The binder covers a patch near the C-terminus of an ankyrin from Actinomycetes, where two helices and their adjoining loops present leucines bordered by polar and charged side chains.

Target sequence: MTNFAADRETLRALADEGNEKALDRLADLADELGDLDELNELLDEGCERAGRFLTRRAVAAGDLRELQRLHDAGAEEAGDELDRLLEPDD

Starting nanobody: DVQLVESGGGVVQPGGSLRLSCVASGYGISDFIMGWYRQAPGKEREKVAHIISSGTTGYADSAKGRFTISRDESKNTVYLQMNSLRPEDTAAYYCRAYLFPSKGWYWGQGTLVTVSS

Predicted complex (target, then binder):
Amino acid sequence: MTNFAADRETLRALADEGNEKALDRLADLADELGDLDELNELLDEGCERAGRFLTRRAVAAGDLRELQRLHDAGAEEAGDELDRLLEPDD
Amino acid sequence: DVQLVESGGGVVQPGGSLRLSCVASGYGISDFIMGWYRQAPGKEREKVAHIISSGTTGYADSAKGRFTISRDESKNTVYLQMNSLRPEDTAAYYCRAYLFPSKGWYWGQGTLVTVSS
Repeated sequence: MTNFAADRETLRALADEGNEKALDRLADLADELGDLDELNELLDEGCERAGRFLTRRAVAAGDLRELQRLHDAGAEEAGDELDRLLEPDD
Repeated sequence: DVQLVESGGGVVQPGGSLRLSCVASGYGISDFIMGWYRQAPGKEREKVAHIISSGTTGYADSAKGRFTISRDESKNTVYLQMNSLRPEDTAAYYCRAYLFPSKGWYWGQGTLVTVSS
């Protein structure tokens, strides 16, 4: 029905060649599908947008252990969120 | 049953050093994110340093280069080495921990540090 399936194969091929916009589009699709494995793969390939999606999910879950993992995996926003959560409440 | 007990506070001259200790009980250090916080008279409490379960550390700007957080797993203890102390470092220092199993925050009782001639 949609061109998304053909788009995904094309986007993957472009991403494999280093196309950063293709990585971002793959991350958008993975987030829509809730495909956390794909988001982590894209993060490992250098996709900052995938890291942001994973970080938002970890924050929503209150999952500080996941934020630690994401920061160590290169998701800088996860470190910023962790720092915010470590501030004392007034 | 979780307890955090600080020690090592005292009076020291400007430029001096102190080492604070926080002994945790009930769980091993790998079950905590641990941190040092301080509250000076008339001021809000602020984070000084933290150490996450993997050992990665973070510092407030006011502490960078002068303070070092570390831990000794065999003693279930987290340390704050404070060097080049200044009068503005005068505060009550608190150990604070987040315990993963309970998803709860715990505070120690505090130890007083006074930097004065």

Residues are numbered sequentially along each chain, not by an antibody scheme. All structures and binding effects here are computed, not measured.

At the start, the binder's Ile33, His50, Tyr98, Phe100 and Trp105 gather around the target's Leu64 and Leu86. Binder Tyr37 and Arg96 hydrogen-bond to the backbone of that Leu86, binder Ser53 bonds to target Gln68, and binder Lys47 forms a salt bridge with target Asp83.

## Variant 1

What does I52T+S54T+L99M do to the starting design?

Predicted binding is greatly improved. In CDR2, Ser54 only grazes the target's Asp72, whereas Thr54 hydrogen-bonds to it, perhaps because branching steadies the hydroxyl. Binder Thr52 rests on target Gln68 as isoleucine does, and CDR3 position 99 makes no lasting contact either way. The new bond is a plausible cause, though not isolated. This variant becomes the current lead.

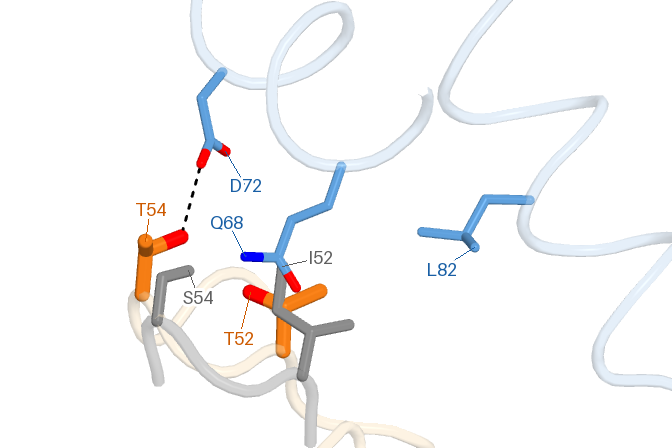
I52T+S54T near target Gln68 and Asp72, with old side chains gray, new ones orange and target residues blue. The close-ups each come from a single predicted structure, whose polar contacts are dashed; the text follows the consensus of the predictions, so the two can differ.

## Variant 2

How does the current lead respond to R96W+Y98L+W105G in CDR3?

Computed binding goes down sharply, and no reliable pose emerges, so only the old contacts offer clues. The edits replace the arginine bonding to target Leu86 and two rings lying against target Leu64. Glycine probably leaves both leucines more exposed.

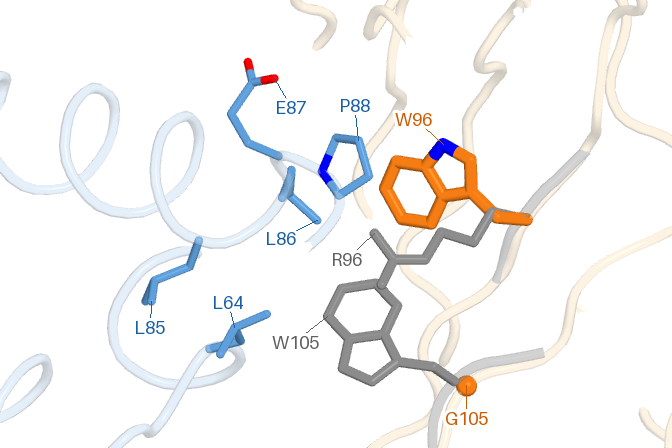
W105G+R96W overlaid on the earlier pose, near target Leu64 and Leu86.

## Variant 3

What follows from T54E+R96Y+Y98P+F100E, spanning CDR2 and CDR3?

The variant ranks far lower and cannot be placed with confidence. Binder Glu54 would put a negative charge beside the target's Asp72, where threonine offers a hydrogen bond. The CDR3 contacts with target Leu86, Leu64 and Arg65 are also at risk.

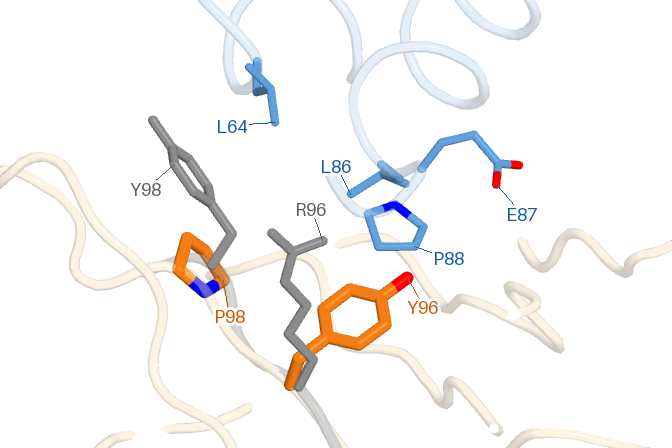
R96Y+Y98P overlaid on the earlier pose, near target Leu64 and Leu86.

## Variant 4

Where does I29V+T52I+S53N+W105F rank?

Far lower, with its docking uncertain. Binder Ile29, in CDR1, has no steady contact, and Ile52 restores a starting residue. Asparagine may disturb binder Ser53's hydrogen bonds to target Gln68, while phenylalanine may cover target Leu64 and Leu86 less fully than tryptophan.

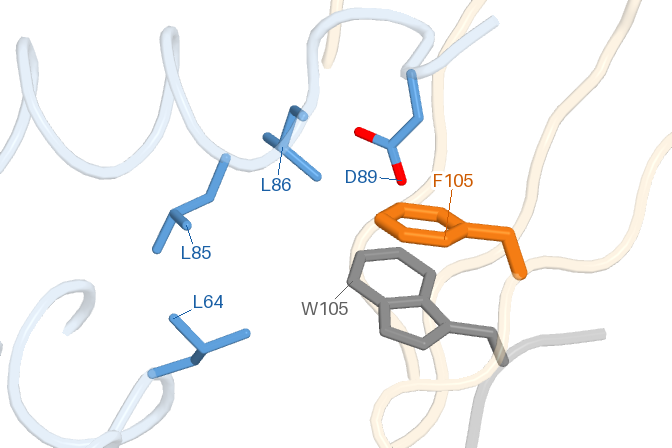
W105F beside target Leu64, Leu85 and Leu86.

## Variant 5

What is the effect of T56S+G58S in CDR2?

Predicted binding is improved. Binder position 56 gives up its hydrogen bond to target Asp72 and just brushes target His71, but Ser58 supplies a hydroxyl, absent in glycine, that bonds to target Asp83. The binder's Ile33 and Lys47 also settle against target Leu82 and Leu86, respectively. The gains appear to outweigh the loss, and both edits are carried forward.

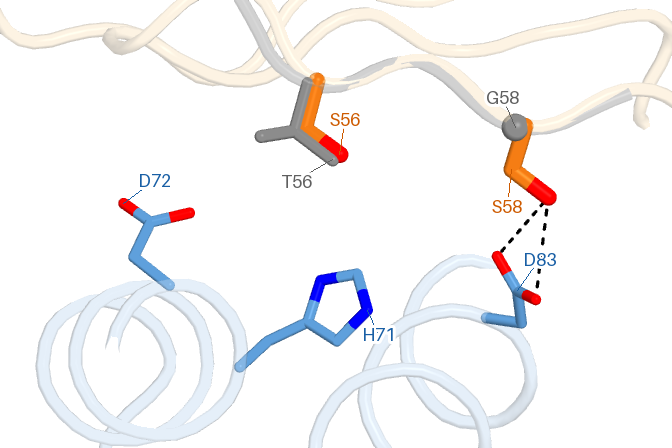
T56S+G58S with target His71, Asp72 and Asp83.

## Variant 6

How does D31E+S58H+Y98F+F100Y, touching all three CDRs, fare?

It is predicted to bind far worse, with no dependable pose. Histidine replaces the serine bonded to target Asp83, and the rings on target Leu64 and Arg65 respectively lose and gain a hydroxyl. Binder Asp31 hardly reaches the target, making its edit a less obvious suspect.

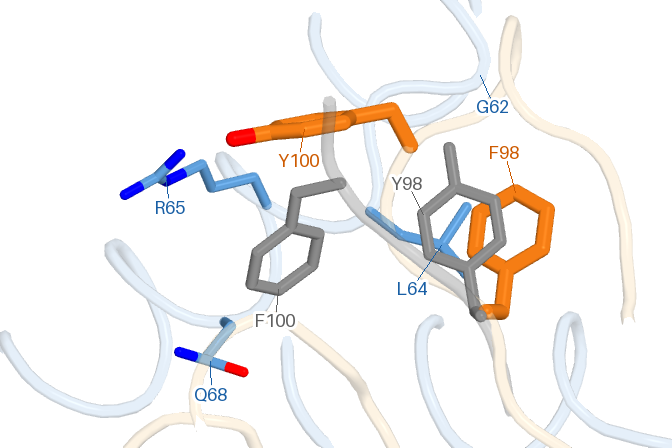
F100Y+Y98F overlaid on the earlier pose, near target Leu64, Arg65 and Gln68.

## Variant 7

What happens with Y98H+M99L+S102T+G104Q in CDR3?

Computed binding goes up. Binder His98 keeps the contact with target Leu64 using a smaller polar ring, while the other edited positions make no steady contact before or after. The binder's unedited Lys103 gains a hydrogen bond to the backbone of target Ala61, suggesting a subtle shift of the loop. All four edits enter the current lead.

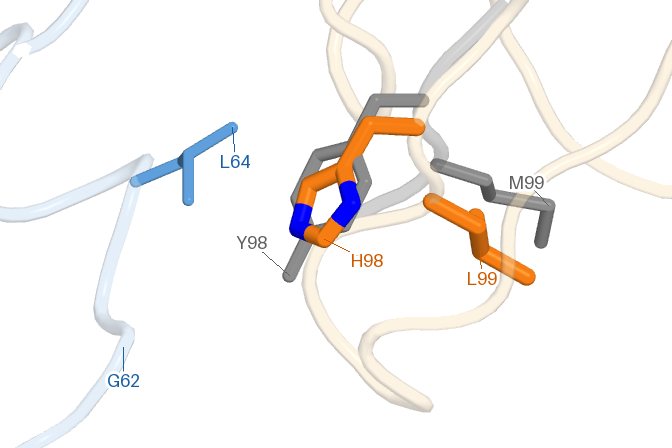
Y98H+M99L with target Gly62 and Leu64.

## Variant 8

How does T52V+S53L+S56G+R96D compare?

It ranks far lower, and its placement is unresolved. CDR2 loses three hydroxyls near target Gln68 and Asp72. In CDR3, aspartate cannot donate the hydrogen bond that arginine gives the backbone of target Leu86.

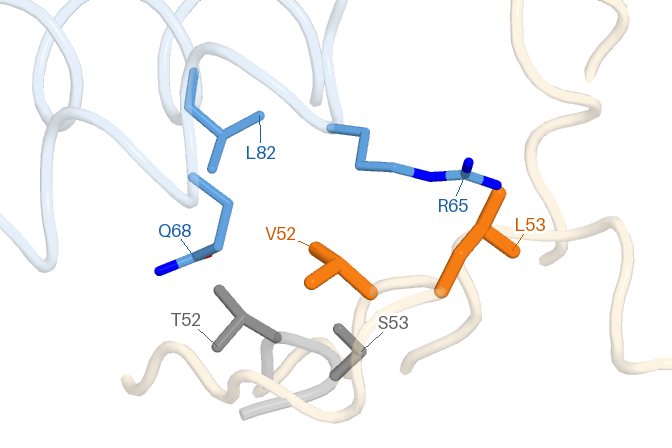
T52V+S53L beside target Arg65, Gln68 and Leu82.

## Variant 9

What does H50K+H98W+F100N do?

It is predicted to weaken binding greatly, leaving no trustworthy pose. Lysine would bring a charge against target Leu86, and tryptophan may crowd target Leu64. Asparagine lacks the broad face that binder Phe100 lays across target Leu64, Arg65 and Gln68.

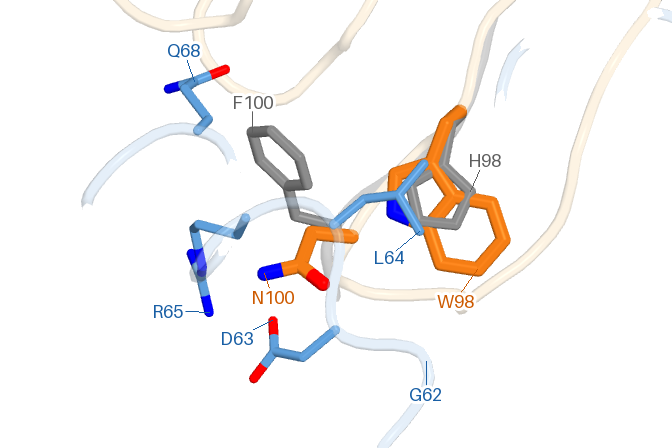
F100N+H98W overlaid on the earlier pose, near target Leu64, Arg65 and Gln68.

## Variant 10

What comes of I33M+S53A+R96K+F100I?

Predicted binding is much reduced, and the complex is poorly defined. Alanine removes a hydroxyl facing target Gln68. The other edits preserve charge or hydrophobicity but alter shape at target Leu64, Leu82 and Leu86, where exact fit may matter.

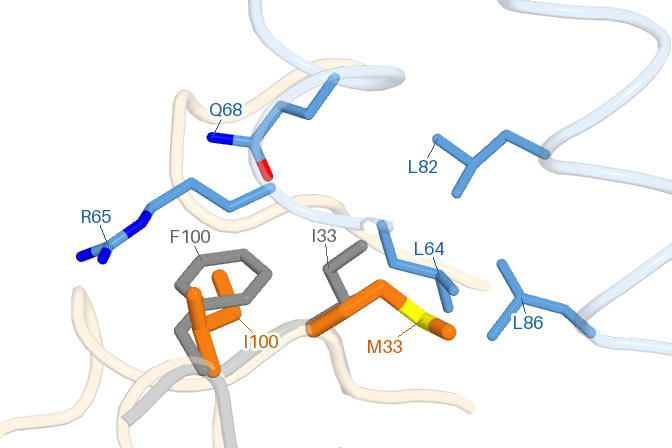
I33M+F100I overlaid on the earlier pose, near target Leu64, Leu82 and Leu86.

## Variant 11

Where does H50V+F100A+K103S stand?

It ranks far lower. Binder Val50 still meets target Leu86, but Ala100 retains only target Arg65, losing Leu64 and Gln68. Binder Ser103 merely skims target Ala61 and Gly62, without lysine's hydrogen bond.

Elsewhere, binder Thr54 switches its bond from target Asp72 to Gln68, and binder Ser58 lets go of target Asp83. A new salt bridge from binder Lys47 to target Glu87 apparently cannot compensate.

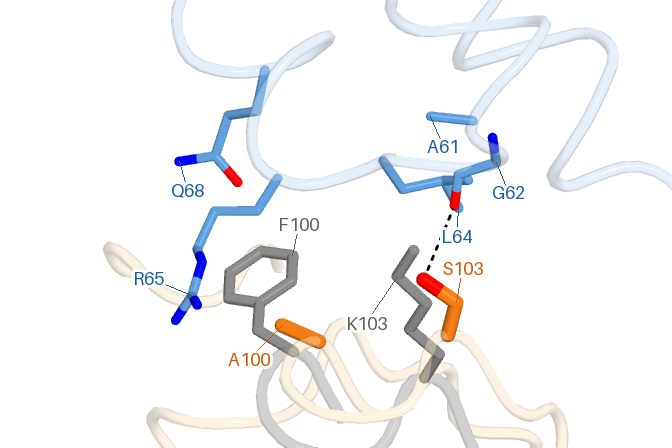
F100A+K103S with target Ala61, Leu64, Arg65 and Gln68.

## Variant 12

How does I33V+T52Q+S53Q+F100E turn out?

Computed binding goes down steeply, with no settled pose. Two glutamines may be too long for the space beside target Gln68. Valine offers target Leu82 and Leu86 less surface, and glutamate puts a charge near nonpolar target Leu64.

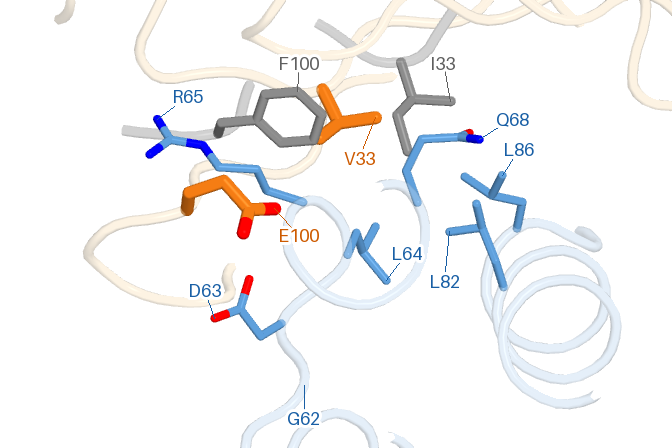
F100E+I33V near target Leu64, Arg65, Leu82 and Leu86.

## Variant 13

What about I33T+R96A+F100N, in CDR1 and CDR3?

This variant is predicted to bind far worse, and its position is unclear. Two hydrophobic side chains on the target's leucines become smaller and polar, while alanine cannot supply arginine's bond to target Leu86.

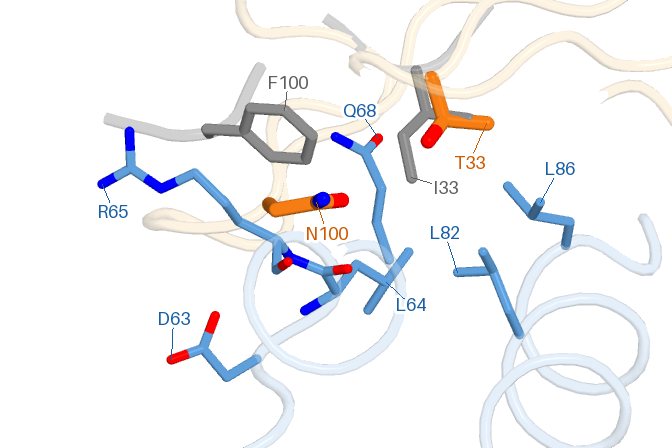
F100N+I33T overlaid on the earlier pose, near target Leu64, Leu82 and Leu86.

## Variant 14

What results from H50Y+S53H+S56P+F100V?

Predicted binding is greatly reduced, without a credible pose. Larger side chains could crowd target Leu86 and Gln68, proline may distort CDR2, and valine probably spans less of the target helix than binder Phe100.

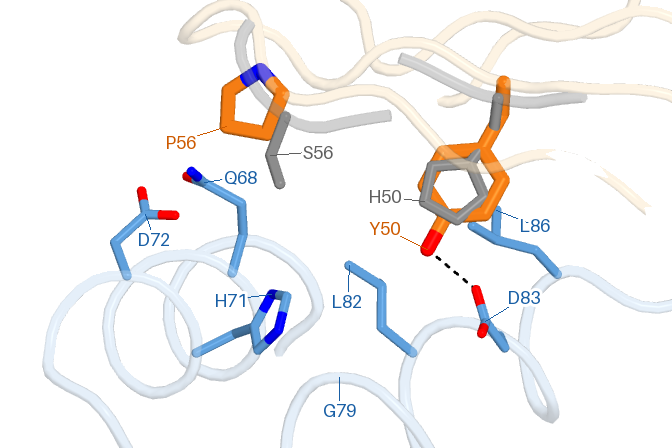
H50Y+S56P near target His71, Asp72 and Leu86.

## Variant 15

How does I33R+S53N+R96P+F100N perform?

It ranks far lower, with no convincing placement. Arginine would press a charge against target Leu82 and Leu86, and proline forfeits the bond to the latter's backbone. Both asparagines replace residues touching target Gln68.

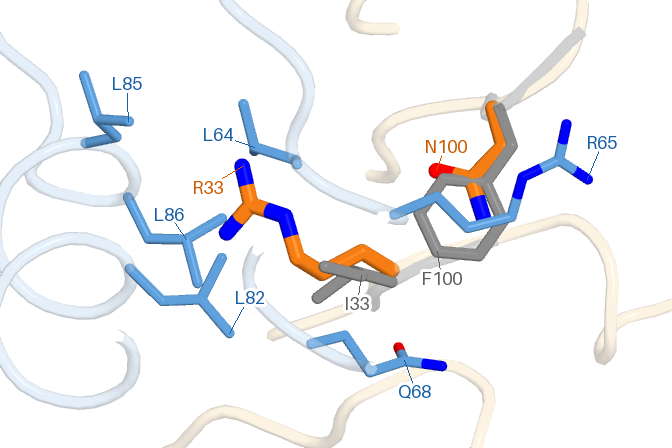
I33R+F100N overlaid on the earlier pose, near target Leu64, Leu82 and Leu86.

## Variant 16

What is expected of T52K+S56Y+K103T?

Computed binding goes down a long way, and the pose is doubtful. Bulky residues replace small CDR2 ones near target Gln68 and Asp72, while threonine is probably too short to reach target Ala61 as binder Lys103 does.

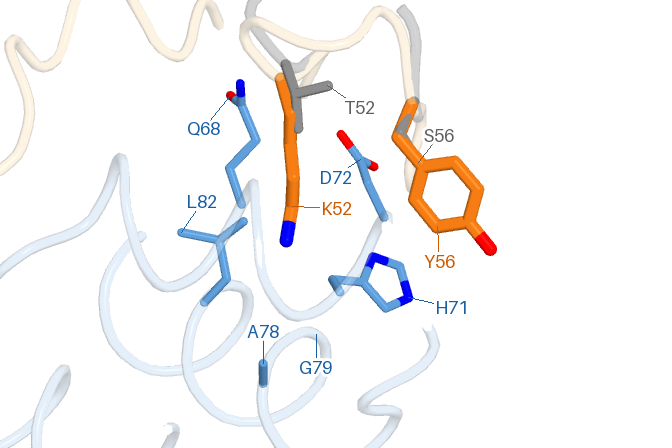
T52K+S56Y overlaid on the earlier pose, near target Gln68, His71 and Asp72.

## Variant 17

How does T52L+S53N+H98W affect the current lead?

It is predicted to weaken binding severely, with no clear docking geometry. Each edit enlarges a side chain already touching target Gln68 or Leu64, so crowding is possible, but the contacts cannot single out a cause.

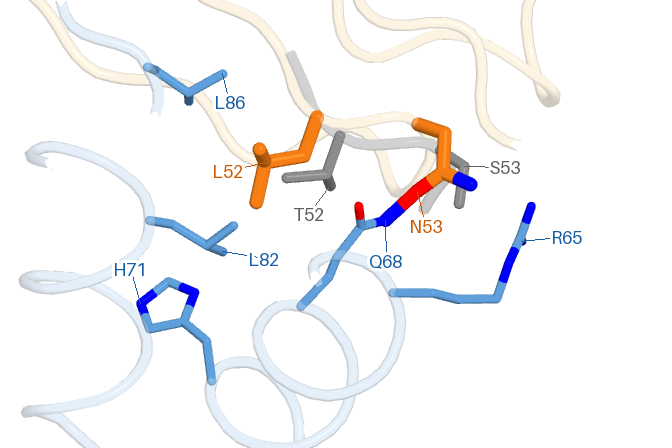
T52L+S53N beside target Arg65, Gln68 and His71.

## The resulting design

Variant 7 is the best overall: DVQLVESGGGVVQPGGSLRLSCVASGYGISDFIMGWYRQAPGKEREKVAHITSTGSTSYADSAKGRFTISRDESKNTVYLQMNSLRPEDTAAYYCRAHLFPTKQWYWGQGTLVTVSS

It carries I52T+S54T+T56S+G58S+Y98H+S102T+G104Q, position 99 having returned to leucine. It ranks far higher than the start, and its predicted interface is moderately confident.

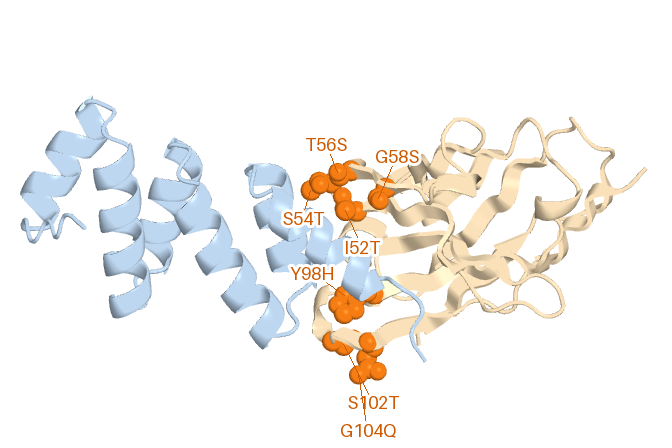
The final complex, with the target pale blue, the binder pale orange and side chains that differ from the start as orange spheres.

Because every variant combines edits, preferences at single positions remain inferences. The predictions favor covering the target's Leu64, Leu82 and Leu86 with hydrophobic or ring-shaped side chains: the binder's Ile33, His50, His98, Phe100 and Trp105. In CDR2 they favor small hydroxyl residues, with Thr52 and Ser53 at target Gln68, Thr54 at target Asp72 and Ser58 at target Asp83. Longer binder side chains secure the rim: Tyr37, Arg96 and Lys103 bond to the target's backbone, and Lys47 pairs with target Asp83.

The predictions disfavor combinations that add bulk to CDR2, replace binder Ser53 or Arg96, shrink binder Phe100 or Trp105, or put new charges against the target's leucines.